# Antibody variants against a bacterial thioesterase-like protein

The target is a bacterial fluoroacetyl-CoA-specific thioesterase-like domain-containing protein.

Target sequence: MKIGIKGDTSFTVTKEMLASQDGDDTLEVFSTPTMVLKIERTAALSVLPFMEEGYTMVGVKIDVQHTAATLEGMKVFVHTELIDISENGKFLTFKAEVSNEKGVIGTGTHVRAIVNKKRFMEKLRAAVSEG

Starting antibody Fv, with heavy and light chains each numbered sequentially: VH: EVQLVQSGAEVKKPGSSVKVSCKASGYTFNFGTIHWVRQAPGQGLEWIGEIYLKNGPTNYNQKFKDRATLTVDKSTSTAYMELSSLRSEDTAVYYCARQTLDVIKGETIIIWGQGTLVTVSS VL: DIQMTQSPSSVSASVGDRVTITCKASQGIYKALAWYQQKPGKSPKLLIYAVGYKASGVPSRFSDSGSGTDFTLTISSLQPEDFATYFCQQLYSLPYTFGGGTKVEIK

Structure prediction before any mutation:
């Protein structure tokens, strides 16, 4: 696992990705929650080859600005780059840039934590049962 | 659908340079990585370098660093690999390959061009 | 540079045979490895990425395993269309080196 690992994906905006599908929003534009989801998945997939057996990662923080609108049928491009690894190797910080055919539509950072899948779930179940 | 179409075969003299082009069909040449790989006749694969399409950073195999130059022309959706000071051992098929992610399927996509034979002979 | 030692260099097998190809990295690379198939006169084709992540359209008879330094590609029941050369490539550190290849020939 080393700084500089990049993730790059693209997709066409579908009706299911519009803000009008997310409740009371009446605008038919690419939704912020979908942009956040695509950032998270791109970052996670980009580092997949470097994950140890039995480990996974969980989202810790997402800080993203959605700065331009995108219509259904337009293409969106998501770029992530691993820019920091914490001293103990547990936390991965990614920068993200999202664009459409006209230019940048979002920027920000995302932090993920590397966890042992089995140990994480055992601790969680134990903590919930202590109520 | 993305396809990579490379320039045609070339015959070059020792000491000269070659510039191989790799043109993407379709809209999406603004993202992902183009790798360049060569294969001498009847031999294995050798990684030359990569260029990141968003903003053009390159990484080279140190073996080629002083002779290879990777560039991108976004206006024509074309990547280029130039190899200078050619020698007979540079005779090979040169491939471009584009790497991206499909986050819906959870897979890595690697699409290869058809290859360009470069023959270096006197 | 990380050396990728691939064995065997060639294998002759019959249709239906189980074929195993190994790739050994000179240092640990986690699961940062790709397998390619190359048929004569054609460009390589990605089979499996990052151990276990098969490319779309790759038949179920292809599988791989490994982590760290030792990796294996398995063809569980060899078919006539599997006649090809197979390469591994490490993706862990620059330069992204390939194994020497394994030529699979049908008897």
């Amino acid at each position: 696992m080393k700084i500089g690992i990049k993730g790059d994906t693209s997709f066409t905006v579908t009706k299911e990705m519009l803000a009008s599908q997310d409740g009371d929003d009446t605008l038919e534009v690419f939704s912020t929650p979908t942009m956040v989801l695509k950032i998270e998945r791109t970052a996670a997939l980009s580092v997949l080859p470097f994950m140890e057996e039995g480990y996974t990662m969980v989202g810790v923080k997402i800080d993203v600005q959605h700065t331009a609108a995108t219509l259904e049928g337009m293409k969106v491009f998501v770029h992530t780059e691993l820019i920091d690894i914490s001293e103990n190797g547990k936390f991965l910080t990614f920068k993200a840039e999202v664009s459409n055919e006209k230019g940048v539509i979002g920027t920000g950072t995302h932090v993920r934590a590397i966890v042992n899948k089995k140990r994480f779930m055992e601790k969680l179940r134990a903590a919930v049962s202590e109520g | 659908e993305v396809q990579l179409v490379q320039s045609g075969a070339e015959v070059k003299k020792p000491g000269s340079s070659v510039k191989v082009s790799c043109k993407a069909s379709g809209y999406t040449f603004n993202f992902g990585t183009i790798h360049w790989v060569r294969q001498a006749p009847g031999q294995g694969l050798e990684w030359i370098g990569e260029i990141y399409l968003k903003n053009g950073p390159t990484n080279y195999n140190q073996k080629f660093k002083d002779r290879a130059t990777l560039t991108v022309d976004k206006s024509t959706s074309t990547a280029y690999m130039e190899l200078s000071s050619l020698r007979s051992e540079d005779t090979a098929v040169y491939y471009c390959a584009r790497q991206t992610l499909d986050v819906i399927k959870g897979e890595t996509i690697i699409i290869w061009g058809q290859g360009t034979l470069v023959t270096v002979s006197s | 540079d990380i050396q990728m030692t691939q064995s065997p260099s060639s294998v002759s097998a019959s249709v239906g045979d189980r074929v195993t190809i190994t790739c050994k990295a000179s240092q640990g690379i986690y699961k940062a490895l790709a397998w390619y198939q190359q048929k004569p006169g054609k460009s390589p084709k990605l089979l499996i990425y990052a151990v276990g992540y098969k490319a779309s359209g790759v038949p179920s008879r292809f599988s791989d395993s490994g982590s760290g330094t030792d990796f294996t590609l398995t063809i569980s029941s060899l078919q006539p269309e599997d006649f090809a050369t197979y390469f591994c490539q490490q993706l862990y550190s620059l330069p992204y080196t390939f194994g020497g290849g394994t030529k699979v020939e049908i008897k």

All structures and binding effects here are computed predictions, with no experimental measurements behind them.

## Step 1

Q: Does light Tyr30Arg/Tyr53Asn reduce binding relative to the starting design, our first reference?

A: No, predicted binding holds. Light Arg30 keeps tyrosine's packing against target Phe50 and Glu52, adding a hydrogen bond to the former's backbone and a salt bridge with the latter. Light Asn53 largely loses contact with target Leu48, so a gain and a loss may cancel. The reference stays.

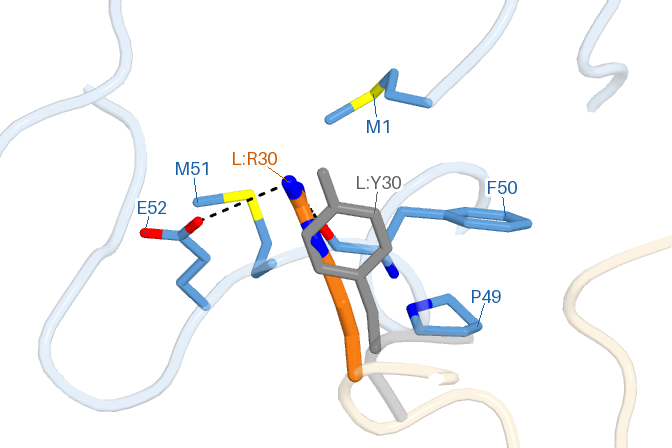
Light Tyr30Arg, with the old side chain gray, the new one orange and target residues, including Phe50 and Glu52, blue. Here and below, any dashes link polar atoms that lie close in one sampled model; the description keeps to bonds found in a majority of the models.

## Step 2

Q: Is binding lower or higher after heavy Phe31Tyr/light Ala32Gly?

A: Lower, in the prediction. Heavy Tyr31 keeps the ring's contacts and adds a hydrogen bond to target Ser10. Light Gly32 retains its backbone bond to target Pro49 but lacks the methyl group that rested there. That lost packing may matter, though neither replacement is isolated.

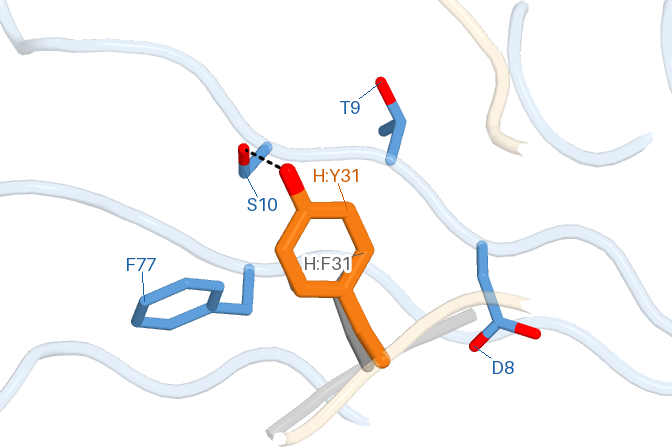
Heavy Phe31Tyr beside target Asp8, Thr9, Ser10 and Phe77.

## Step 3

Q: Will the target be bound less tightly after heavy Leu101His/light Tyr30Arg?

A: No, tighter binding is predicted, and this becomes the reference. In CDR-H3, heavy His101 gives up target Ser46 but adds a hydrogen bond to the backbone of target Asp8. Light Arg30 again pairs with target Glu52. Either replacement could be responsible.

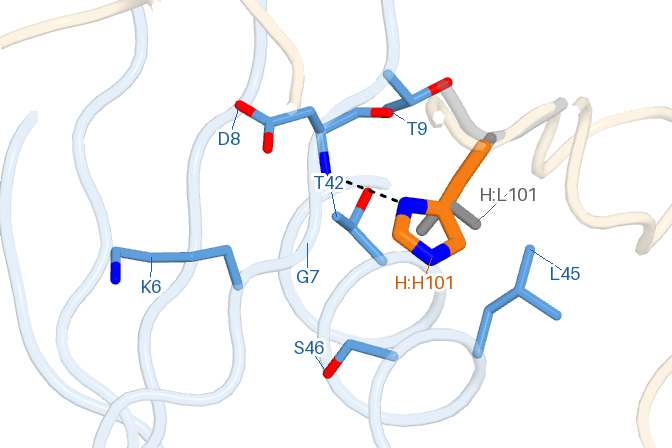
Heavy Leu101His among target Gly7, Asp8, Leu45 and Ser46.

## Step 4

Q: Which way does binding move with light Arg30Tyr?

A: Downward: modelled binding deteriorates. Tyrosine still lies against target Phe50 and Glu52, but the salt bridge and hydrogen bond disappear. This single reversal suggests that arginine's polar contacts are valuable in CDR-L1, and it stays.

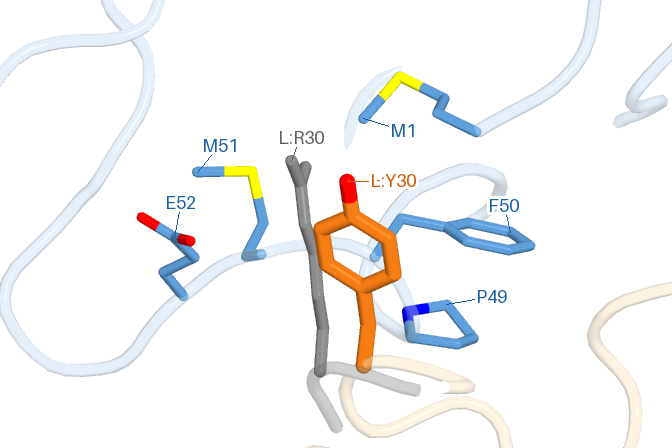
Light Arg30Tyr beside target Phe50 and Glu52.

## Step 5

Q: If we make heavy Val103His/light Ala32Leu, do we lose affinity?

A: Yes, predicted affinity falls sharply. In the reference, heavy Val103 fits against target Thr9, Arg41 and Thr42, and light Ala32 against target Pro49. Larger side chains may crowd these sites, but the variant has no reliable pose to inspect.

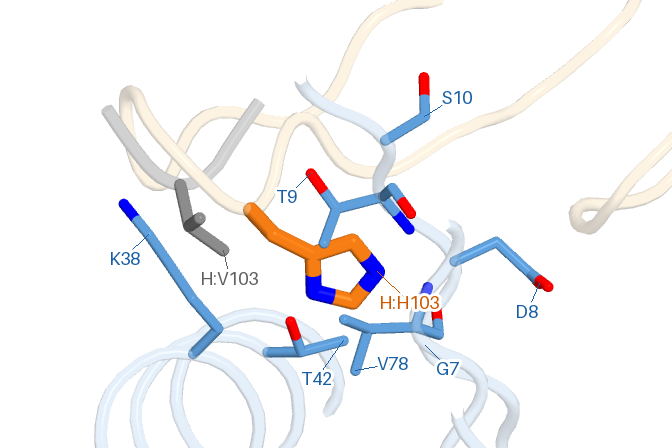
Heavy Val103His, laid onto the reference pose, near target Thr9, Lys38 and Thr42.

## Step 6

Q: Does heavy Tyr52Asn/light Arg30Leu retain less affinity than the reference?

A: Yes, it is predicted to retain less. In CDR-H2, heavy Asn52 still hydrogen-bonds to target Asp8 but loses the ring's packing there and its hold on target His79. Light Leu30 keeps arginine's packing without its polar bonds. Both losses plausibly contribute.

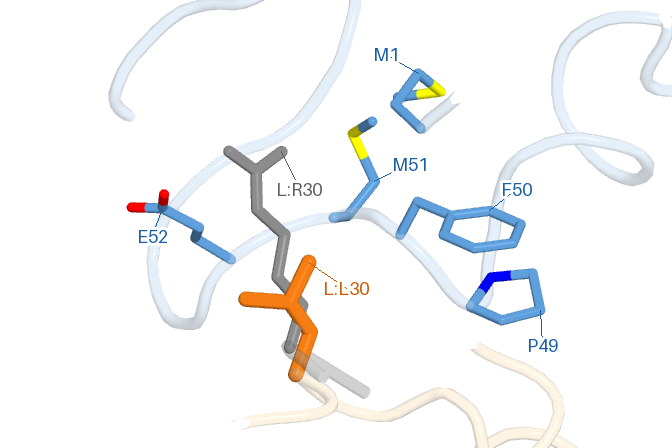
Light Arg30Leu beside target Phe50 and Glu52.

## Step 7

Q: Does heavy Phe31Tyr/Val103Leu reduce binding?

A: Yes, it greatly reduces computed binding. Heavy Tyr31 again bonds to target Ser10. Heavy Leu103 trades target Thr42 for Lys38, while heavy His101 loses its backbone bond to target Thr9. The longer leucine may displace CDR-H3, although tyrosine could share the blame.

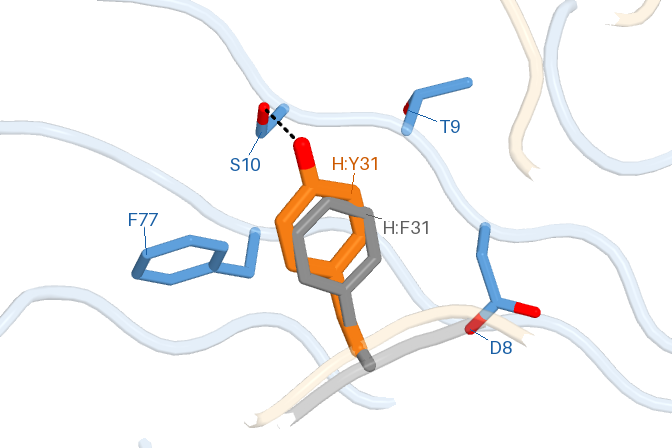
Heavy Phe31Tyr with target Asp8, Thr9, Ser10 and Phe77.

## Step 8

Q: Is binding lower or higher after heavy Ile104Asp?

A: Higher, by prediction, and the replacement joins the reference. Isoleucine at this CDR-H3 position only grazes target Lys38, whereas aspartate forms salt bridges with target Lys38 and Arg41. These lie about a helical turn apart, a spacing that seems to suit a shared carboxylate.

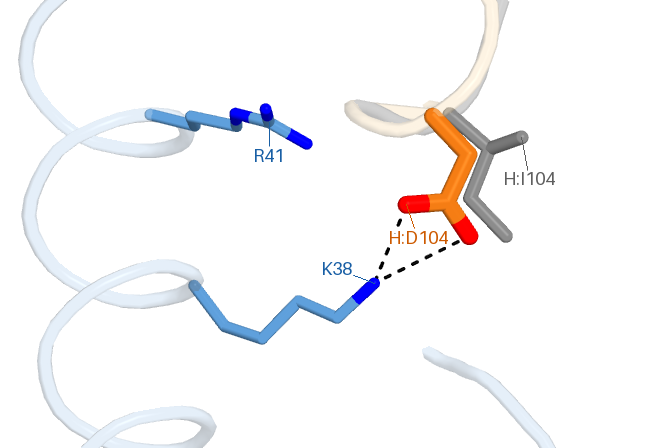
Heavy Ile104Asp beside target Lys38 and Arg41.

## Step 9

Q: Will the target be bound less tightly after heavy Pro57Glu?

A: No, about equally tightly in the model, so proline stays. This CDR-H2 proline makes no lasting target contact. Glutamate forms a salt bridge with target Lys6 but also approaches target Glu81, where repulsion may offset the attraction.

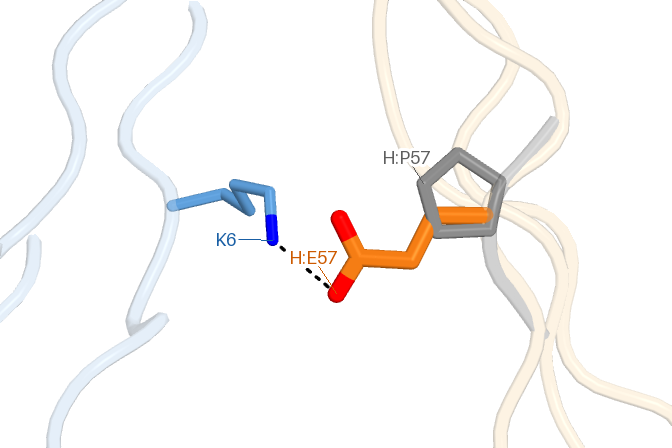
Heavy Pro57Glu beside target Lys6.

## Step 10

Q: Which way, if any, does binding move with heavy Phe31Asn/light Lys31Ile?

A: Essentially no change is predicted, and the reference stands. In CDR-H1, heavy Asn31 stops packing against target Ser10 and His79 but hydrogen-bonds to the backbone of target Thr9. Light Ile31 exchanges a salt bridge with target Glu53 for contact with target Pro49. These trades may balance.

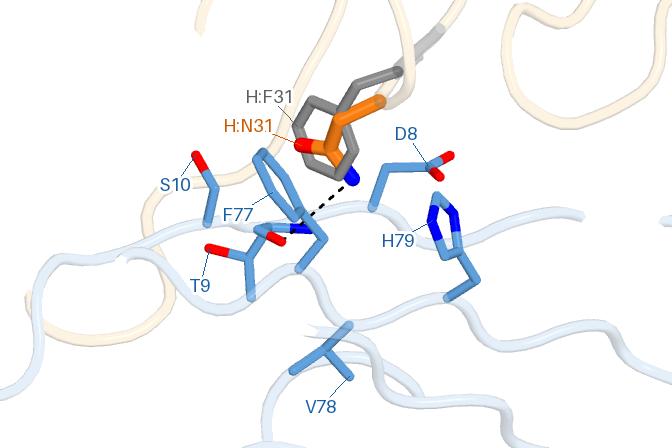
Heavy Phe31Asn near target Thr9, Ser10, Phe77 and His79.

## Step 11

Q: If we make heavy Asp102Pro/light Tyr96Phe, do we lose affinity?

A: Yes, computed affinity drops steeply. In the reference, heavy Asp102 only brushes target Thr9 and Leu45, and light Tyr96 has no persistent target contact. No dependable pose emerges, so contacts do not explain the loss. Proline might distort CDR-H3.

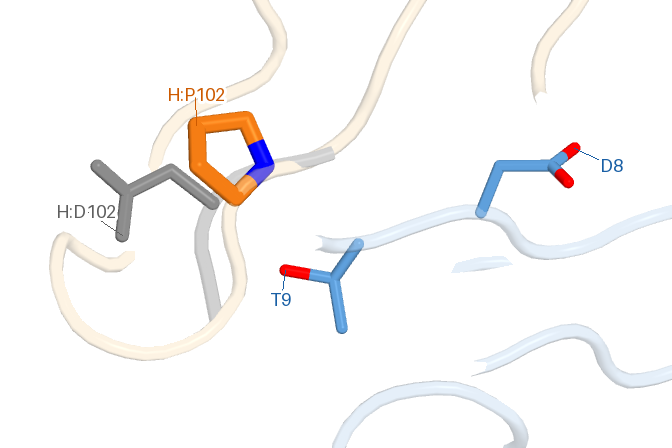
Heavy Asp102Pro, laid onto the reference pose, near target Asp8 and Thr9.

## Step 12

Q: Does heavy Phe31Asn/light Ala50Trp retain less affinity than the reference?

A: Yes, far less is predicted, and the pose is uncertain. Heavy Asn31 is tolerated in step 10, so suspicion falls on tryptophan. Light Ala50, in CDR-L2, sits against target Leu48 and Pro49, probably leaving little room for a bulky ring.

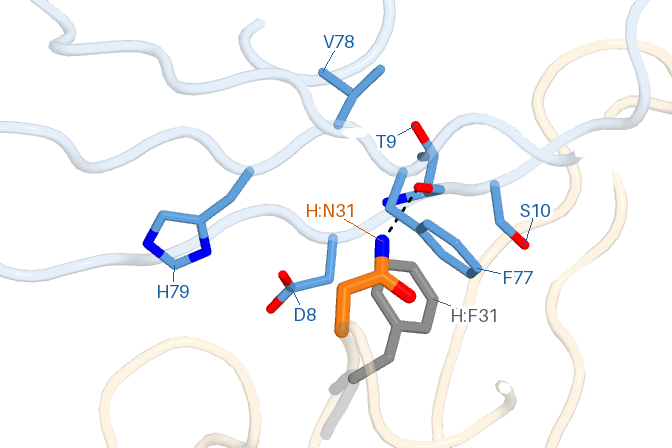
Heavy Phe31Asn near target Asp8, Thr9 and Phe77.

## Step 13

Q: Does heavy His101Leu/light Lys31Arg reduce binding?

A: No, it increases predicted binding, and both replacements enter the reference. Heavy Leu101 gives up histidine's extra hydrogen bond and regains target Ser46. Light Arg31 loses the salt bridge with target Glu53 but leans on target Pro49. Better packing may outweigh the lost polar bonds, though neither replacement can be credited alone.

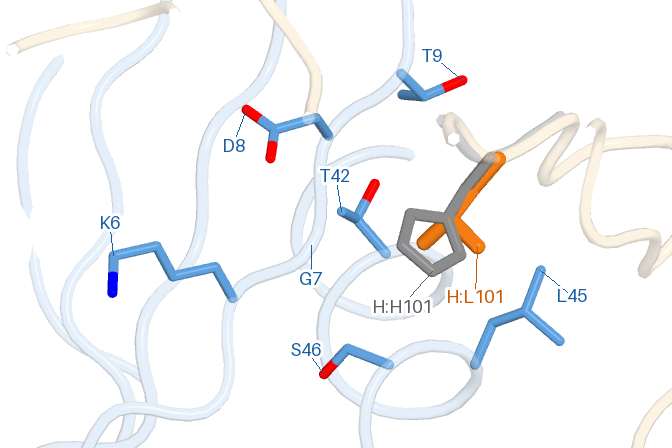
Heavy His101Leu among target Gly7, Asp8, Leu45 and Ser46.

## Step 14

Q: Is binding lower or higher after heavy Leu101Asp?

A: Much lower, as modelled. The backbone bonds to target Asp8 and Thr9 survive, but packing against target Gly7, Asp8 and Ser46 is lost. A carboxylate probably pays for shedding water beside target Leu45 and may be repelled by target Asp8.

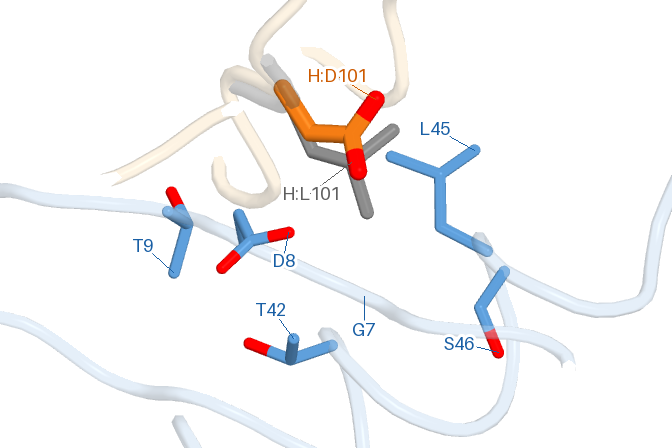
Heavy Leu101Asp among target Gly7, Asp8, Leu45 and Ser46.

## Step 15

Q: Will the target be bound less tightly after heavy Gly32Ala/Asp104Gly?

A: Yes, far weaker binding is expected. Heavy Gly104 forfeits the salt bridges with target Lys38 and Arg41, a likely cost given step 8. Heavy Ala32, like glycine, scarcely reaches target Asp8. Neighbouring heavy Phe31 loses target Thr9 and Ser10, so a CDR-H1 shift may also contribute.

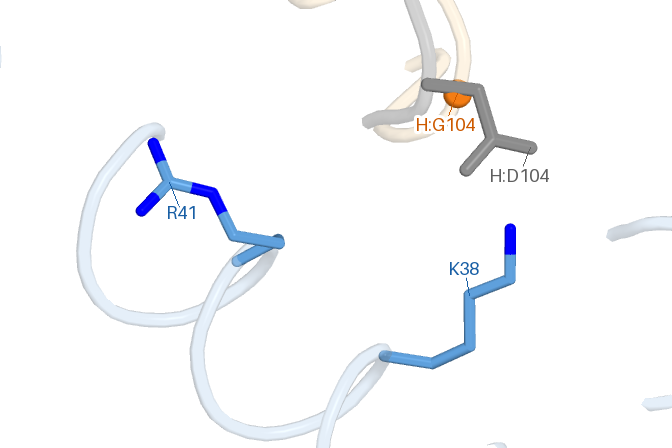
Heavy Asp104Gly beside target Lys38 and Arg41.

## What this target wants from a binder

The best design is the reference from step 13, predicted to bind far better than the start. It carries heavy Ile104Asp and light Tyr30Arg/Lys31Arg.

Final sequence: VH: EVQLVQSGAEVKKPGSSVKVSCKASGYTFNFGTIHWVRQAPGQGLEWIGEIYLKNGPTNYNQKFKDRATLTVDKSTSTAYMELSSLRSEDTAVYYCARQTLDVDKGETIIIWGQGTLVTVSS VL: DIQMTQSPSSVSASVGDRVTITCKASQGIRRALAWYQQKPGKSPKLLIYAVGYKASGVPSRFSDSGSGTDFTLTISSLQPEDFATYFCQQLYSLPYTFGGGTKVEIK

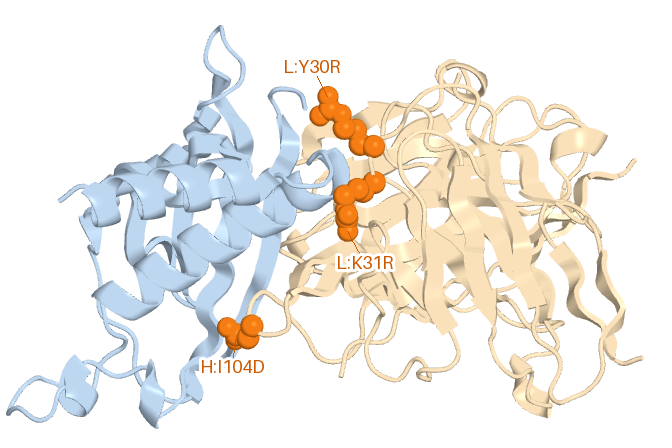
The whole final complex, with the target pale blue, the binder pale orange and side chains that differ from the start as orange spheres.

On the heavy chain, the predictions favor leucine at 101, where the backbone pairs with the target strand at Asp8, along with compact valine at 103 and aspartate at 104 facing target Lys38 and Arg41. Heavy Phe31, Tyr52 and Lys54 cover the target's strands, the lysine pairing with target Glu97.

On the light chain, they favor arginine at 30 for target Phe50 and Glu52. Around target Leu48 and Pro49, the preferred design has light Arg31 (favored together with heavy Leu101), small alanines at light 32 and 50, and tyrosines at light 49 and 53.

The predictions argue against aspartate at heavy 101. Less certainly, because the replacements come in pairs, they disfavor extra bulk at heavy 103 or light 32 and 50, proline at heavy 102, and removing the charge at heavy 104.